# Substitutions in a nanobody against a bacterial thioredoxin family protein

A tryptophan, set in a loop just ahead of a cysteine and a proline, is the landmark of this site on a bacterial thioredoxin family protein. The binder is a 117-residue nanobody. Structures and binding outcomes here are all predictions from modeling, not measurements.

Target sequence: MSPRSASRNTAPTGSQPAGERPPPIEVLWWEGCPSTERLLPVLRELLDELGLDFEATVRLREVKSDAEAEREKFAGSPTIRVRGREFQESGGPYRLTCRLYRLPDGRPSPLPDRDELKEFIAAELGASTSPHSNGGDDP

Starting nanobody: QVQLVESGGGLVQAGGSLRLSCAASGITFEDNVMAWYRQDPGKQRALVARITIKGSTNYDDSVKGRFTISRDNAKNTVHLQMNSLKPEDTAVYYCNAFDGFVHVEYWGQGTQVTVSS

Folding the sequences together gives this model.
Amino acid sequence: MSPRSASRNTAPTGSQPAGERPPPIEVLWWEGCPSTERLLPVLRELLDELGLDFEATVRLREVKSDAEAEREKFAGSPTIRVRGREFQESGGPYRLTCRLYRLPDGRPSPLPDRDELKEFIAAELGASTSPHSNGGDDP
Amino acid sequence: QVQLVESGGGLVQAGGSLRLSCAASGITFEDNVMAWYRQDPGKQRALVARITIKGSTNYDDSVKGRFTISRDNAKNTVHLQMNSLKPEDTAVYYCNAFDGFVHVEYWGQGTQVTVSS
Repeated sequence: MSPRSASRNTAPTGSQPAGERPPPIEVLWWEGCPSTERLLPVLRELLDELGLDFEATVRLREVKSDAEAEREKFAGSPTIRVRGREFQESGGPYRLTCRLYRLPDGRPSPLPDRDELKEFIAAELGASTSPHSNGGDDP
Repeated sequence: QVQLVESGGGLVQAGGSLRLSCAASGITFEDNVMAWYRQDPGKQRALVARITIKGSTNYDDSVKGRFTISRDNAKNTVHLQMNSLKPEDTAVYYCNAFDGFVHVEYWGQGTQVTVSS
């Protein structure tokens, strides 16, 4: 029985570590849905406020078929993942479609609430900006 | 009050061609992704071709190179040009519209296509 728990030799599974990782934010999208084009300017602004470079932080991944949507667990455009965690995970069905996000007041929207998305990104990436400290008079 | 009305189905010999048309009313046509589905007896409807609001297309592998979907936003119509037809293409063909802004899907009543050997 080979020791699969041989910790010292489990690191190399093939090529050398490149030292570069996939960007931490992935936006999965489908061309048939207009929402992603509207998301990107908002996301770029949010990342600027967080001191993050959009091109270094965000990877756009087009989903082109229902089979791919199933494999990627793509419940609709846009799907936003930060280090693999999905903002407002819907759970399916997985197919080429548009999705809705729930706003803080409960209304549906084709786009996430800006402040909720910013807070999610900051939390998942380890905030390097002004924290939401107290919730005093000014949020 | 939404209506999708298909036309152009019928009987054709293998190797022949048909052009399906779907006239839409009661929707904002340019905001809808349009598609053709087909249903074999005893099976669920399956996507044949899709055309987005920007004109990009998806085709089932079995029809690529033989079928062409197109849309005319001025006339509120979507078409399926079906060439090199095979007996396996025999099915009821349905027009489908998907409004991604309100997440609503509409269906026509279908048109029969029969391809004889």

Numbering runs sequentially along each chain, without an antibody scheme. The tryptophan is target W30, whose loop meets the binder's CDR1 and CDR2. Nearby target loops carry K64, L96 and C98, and helices supply P34, S35 and D66. CDR3 lies against target P34, R38 and the stretch from C98 to L100.

Each mutant is built on and compared with the reference, the best design so far.

## 1. N58M and G100Y

Given N58M and G100Y, the model expects greatly diminished binding. In the reference, N58 of CDR2 hydrogen-bonds to the backbone of target K64, and G100 of CDR3 grazes target C98. The mutant cannot be placed reliably. Methionine lacks the amide's hydrogen-bond donor and tyrosine adds considerable bulk, so either could be responsible.

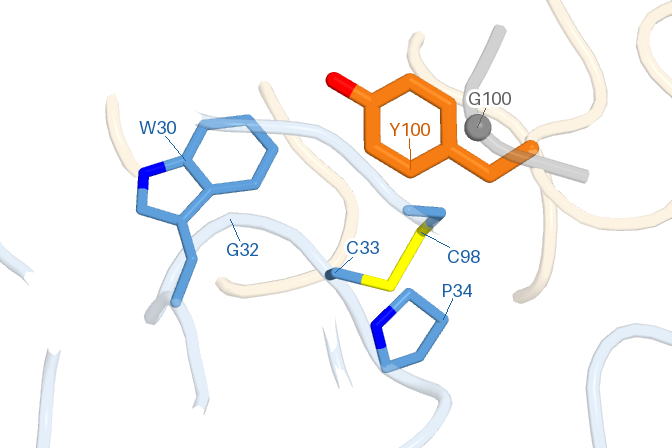
G100Y near target W30, G32, C33, P34 and C98, with the old side chain gray, the new one orange and target residues blue. Dashes in these pictures mark polar contacts in a single prediction; a bond that most other predictions lack is treated as absent in the text.

## 2. T52S and F98G

Assuming the binder acquires T52S and F98G, the predicted complex is far less stable. T52 of CDR2 rests against target G32, and F98 of CDR3 against target C98. Both substitutions remove nonpolar surface, which may be why no dependable pose emerges.

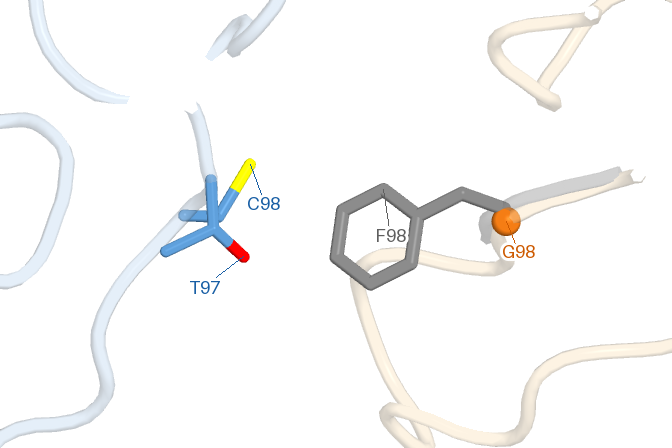
F98G, overlaid on the reference pose, with target T97 and C98.

## 3. V33S

For this binder, V33S is predicted to hinder binding severely. V33 of CDR1 nestles against target W30 and G32, whereas the serine mutant has no well-defined placement. Serine is probably too small to fill the space beside the tryptophan ring.

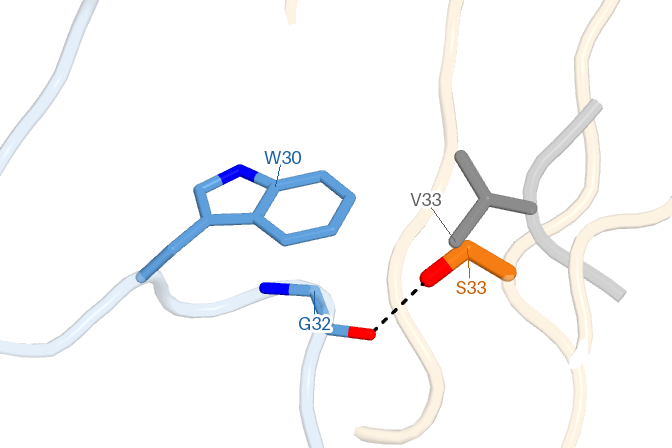
V33S beside target W30 and G32.

## 4. S56A and G100Y

With S56A and G100Y, the binder falls far short of the reference in predicted binding. Alanine removes the CDR2 hydroxyl that hydrogen-bonds to target E31, and tyrosine again replaces the glycine near target C98. The pose is uncertain. G100Y is shared with mutant 1, making it a suspect, though it is never tested alone.

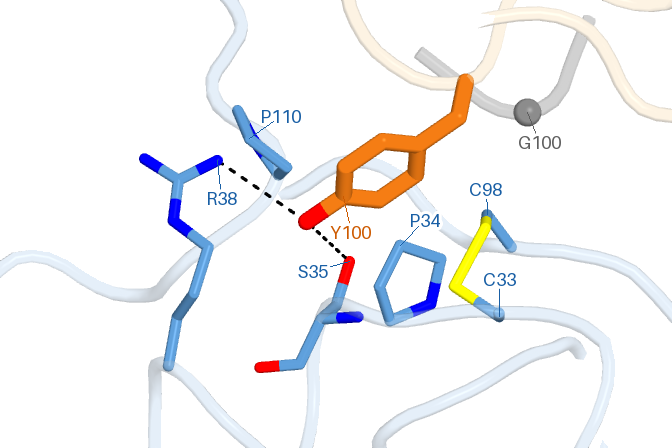
G100Y among target C33, P34, S35, R38, C98 and P110.

## 5. R50D

Swapping in R50D is expected to leave a much weaker binder. R50 of CDR2 lies along target W30 and L96 and forms a salt bridge with target D66. Aspartate is much shorter and has the same charge as D66. Lost packing and repulsion plausibly explain why the model finds no convincing pose.

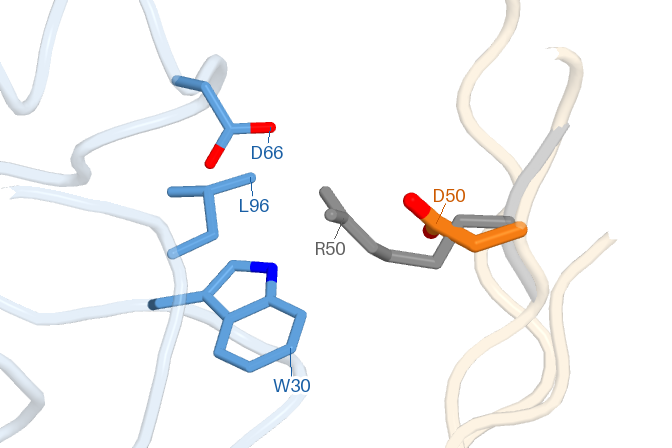
R50D, overlaid on the reference pose, with target W30, D66 and L96.

## 6. V33N and E105D

Given V33N and E105D, the model expects greatly improved binding. N33 keeps valine's contacts with target W30 and G32 and adds a hydrogen bond to the G32 backbone. Position 105 in CDR3 has no consistent target contact before or after.

The pose shifts: binder I53 meets target G32, the backbone of binder S56 bonds to target E31, and binder H103 leaves target R99. An amide that both fills space and pairs with exposed backbone is the likelier source of the gain, but E105D cannot be ruled out. Both substitutions enter the reference.

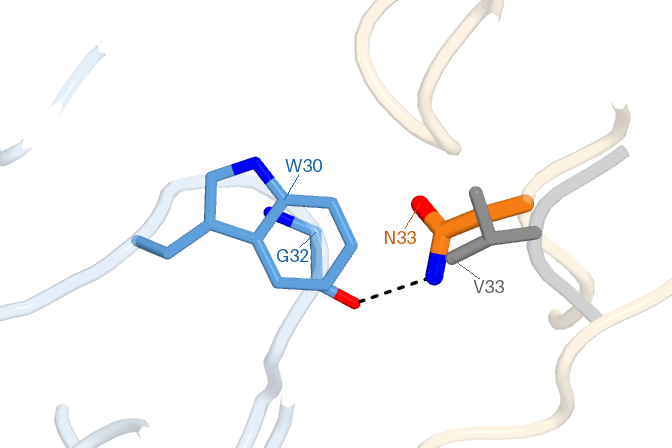
V33N beside target W30 and G32.

## 7. N33S

If the binder acquires N33S, the modeled complex is much less stable. The asparagine's fit against target W30 and its bond to the G32 backbone give way to an unreliable pose. Serine has now fared badly in place of both valine and asparagine, suggesting that polarity is not enough without sufficient size.

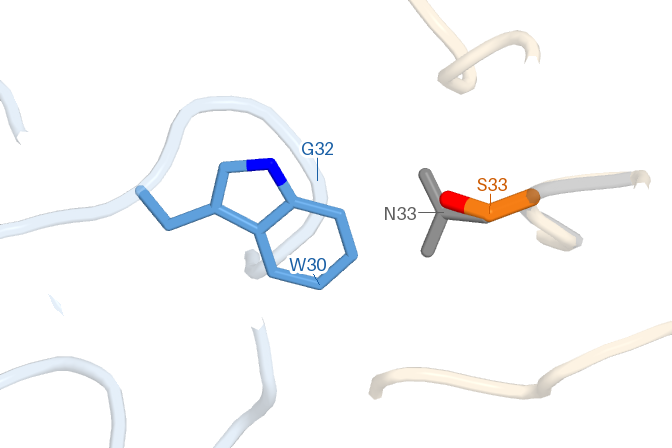
N33S, overlaid on the reference pose, with target W30 and G32.

## 8. S56R and G100E

Together, S56R and G100E are predicted to hinder binding badly. Binder S56 hydrogen-bonds to target E31 through side chain and backbone, while binder G100 brushes target P34 and C98. Arginine might seem a natural partner for E31, yet the mutant has no trustworthy pose. Either long, charged side chain may be hard to accommodate.

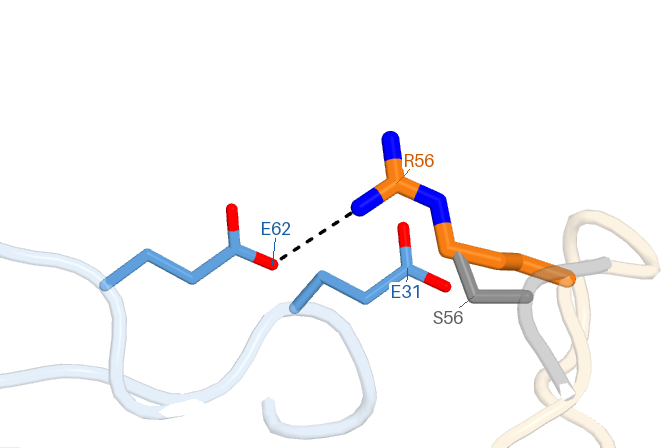
S56R near target E31 and E62.

## 9. R50I and N58R

Assessed with R50I and N58R, the binder greatly underperforms the reference in the model. Binder R58 preserves asparagine's hydrogen bond to the target K64 backbone. I50 still touches target W30 but loses arginine's contact with L96 and its salt bridge with D66. These losses point toward position 50, although the substitutions are not separated.

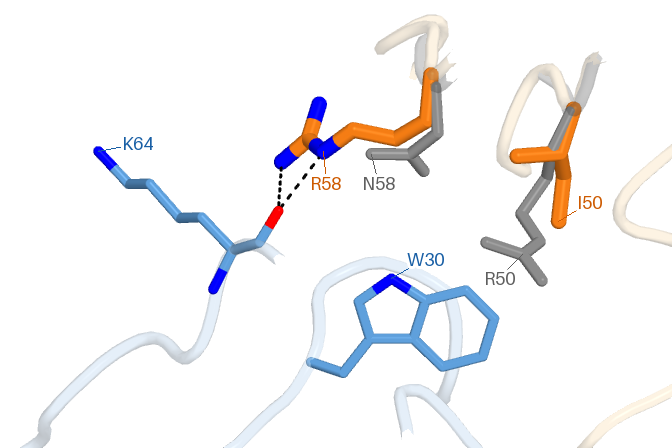
R50I and N58R with target W30 and K64, the old binder overlaid on the new pose.

## 10. K54G and F101Y

Swapping in K54G and F101Y leaves a far weaker predicted binder. K54 of CDR2 lies against target E31 and forms a salt bridge with E37, and glycine keeps neither interaction. In CDR3, F101 covers target P34, whereas Y101 meets target L100, R102 and P108 and bonds to the G106 backbone. The binder sits in a different pose, where the new contacts apparently fail to repay what is lost.

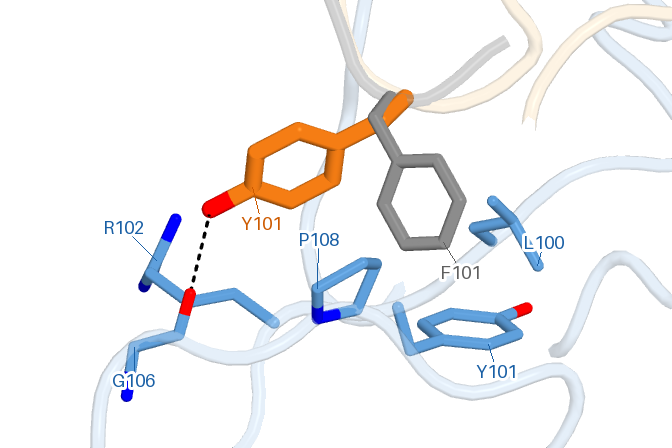
F101Y with target L100, Y101, R102, G106 and P108, the old binder overlaid on the new pose.

## 11. H103I

Given H103I, the model expects improved binding. H103 of CDR3 contacts target C98 and L100, and isoleucine keeps both while also reaching P110. A branched hydrocarbon probably suits this nonpolar patch better than a polar ring. The gain comes despite looser contact between binder I53 and target G32 and loss of the bond from the binder's S56 backbone to target E31. H103I joins the reference.

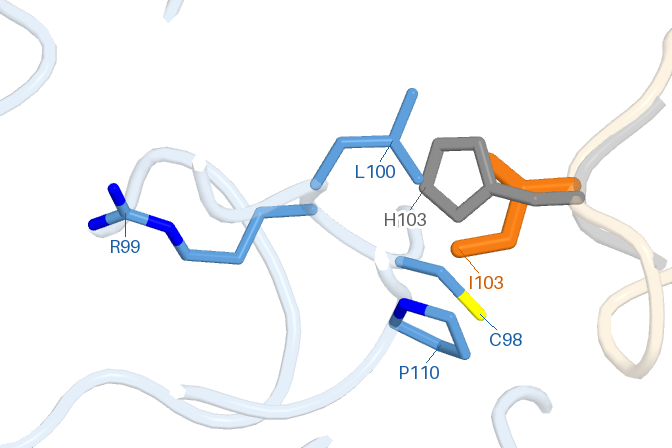
H103I with target C98, R99, L100 and P110, the old binder overlaid on the new pose.

## 12. F98P

Assuming the binder acquires F98P, the computed complex is far less stable. Binder F98 now spans target W30 and C98, but the proline mutant cannot be positioned with any certainty. Proline has little reach, lacks a backbone NH and may distort the base of CDR3.

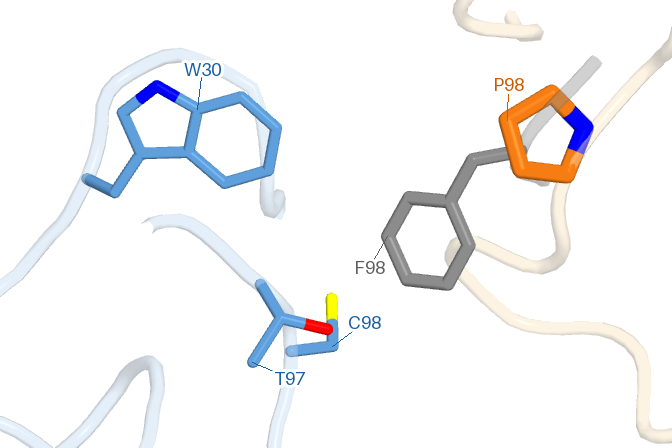
F98P near target W30, T97 and C98.

## 13. R50V and G100W

For this binder, R50V with G100W is predicted to hinder binding severely. Valine cannot reproduce arginine's span across target W30, L96 and D66. Binder G100 skims target G32 through S35 and C98, so tryptophan probably has little room there. No credible pose results, and either substitution could be the cause.

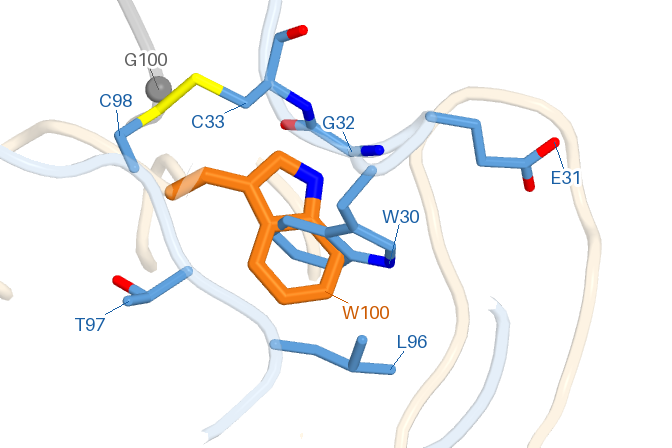
G100W, overlaid on the reference pose, with target W30, E31, G32, C33, L96, T97 and C98.

## 14. I53L and F98L

With I53L and F98L, the binder is predicted to outperform the reference. In CDR2, I53 only grazes target E31 and G32, whereas L53 settles against P34. Binder L98 keeps the contact with target C98 but gives up W30.

The backbone of binder G100 also gains hydrogen bonding to target S35, including its backbone. The smaller leucine at 98 may let CDR3 sit closer, or L53 may add useful burial, and their shares are unresolved. Both are carried forward.

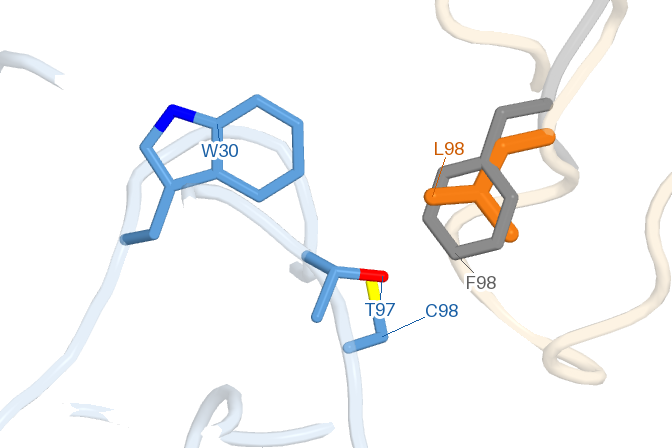
F98L near target W30, T97 and C98.

## 15. F101L

Swapping in F101L leaves predicted binding about as strong as before. Leucine covers target P34 as phenylalanine does, and binder L53 picks up contact with target G32. Nonpolar cover of the proline seems sufficient, with no need for an aromatic ring. The reference keeps F101.

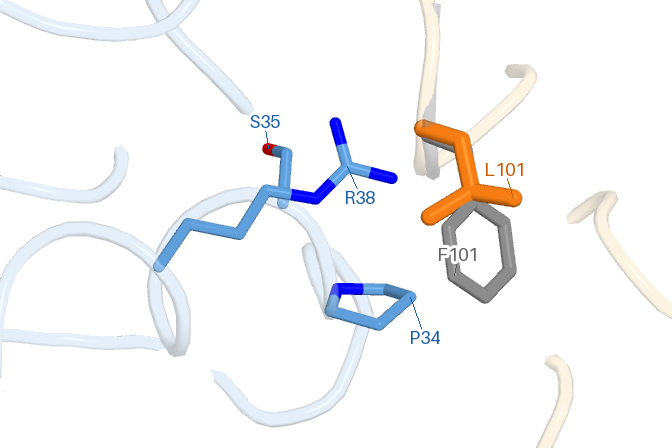
F101L near target P34, S35 and R38.

## 16. N33L and R50Y

Given N33L and R50Y, the model expects sharply diminished binding, and the pose is unresolved. Leucine cannot make asparagine's hydrogen bond to target G32. Tyrosine cannot form the salt bridge with target D66, and it replaces an arginine that now also bonds to the target L96 backbone. Extra hydrophobic surface beside target W30 does not appear to compensate.

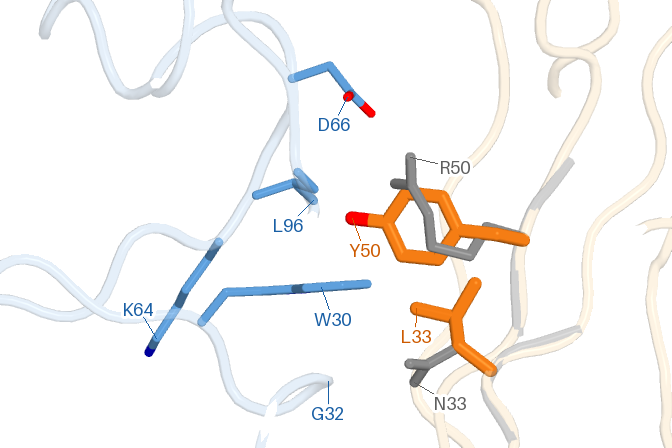
N33L and R50Y, overlaid on the reference pose, with target W30, G32, K64, D66 and L96.

## 17. L53G and G100I

If the binder acquires L53G and G100I, the predicted complex is much less stable. L53G removes a side chain that rests on target P34. G100I puts a branched group where the binder's backbone bonds to target S35. Lost packing, crowding or both could explain the lack of a reliable pose.

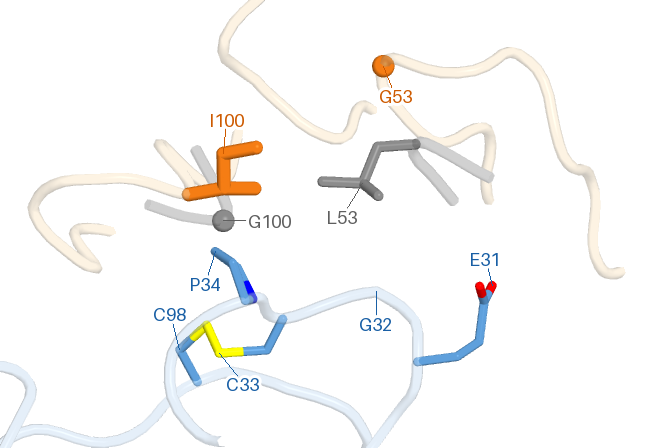
L53G and G100I near target E31, G32, C33, P34 and C98.

## The final design and what the target wants

The best design overall is mutant 14, carrying V33N, I53L, F98L, H103I and E105D. Its interface is modeled with confidence, and its predicted binding is far better than that of the starting nanobody.

Final nanobody: QVQLVESGGGLVQAGGSLRLSCAASGITFEDNNMAWYRQDPGKQRALVARITLKGSTNYDDSVKGRFTISRDNAKNTVHLQMNSLKPEDTAVYYCNALDGFVIVDYWGQGTQVTVSS

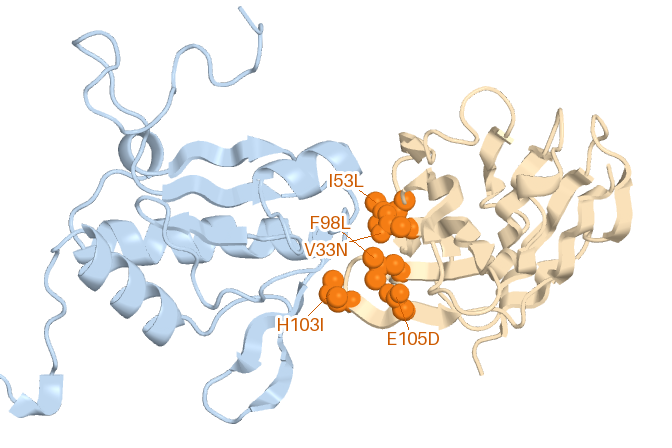
The whole final complex, with the target pale blue, the binder pale orange and side chains that differ from the start as orange spheres.

Around target W30, the predictions favor close packing combined with polar pairing. Binder position 33 does best as asparagine, which fits against the ring and bonds to the target G32 backbone. Position 50 favors arginine, long and positive enough to engage target W30, L96 and D66. Small hydroxyl side chains at binder 52 and 56 bond to target E31, with binder K54 alongside, while binder N58 holds the target K64 backbone. These last roles rest on modeled contacts and paired substitutions only.

Elsewhere the predictions favor nonpolar side chains: leucine at binder 53 and phenylalanine or leucine at 101 for target P34, leucine at 98 for target C98, and isoleucine at 103 for target C98, L100 and P110. Glycine appears to suit binder 100, where the backbone approaches target S35, though every replacement there comes with another substitution.

The clearest things to avoid in the binder are serine at 33, aspartate at 50 and proline at 98, each predicted to be very costly alone. With less certainty, the predictions also disfavor other replacements of R50, any side chain at 100, and trimming 53, 54 or 98 to glycine.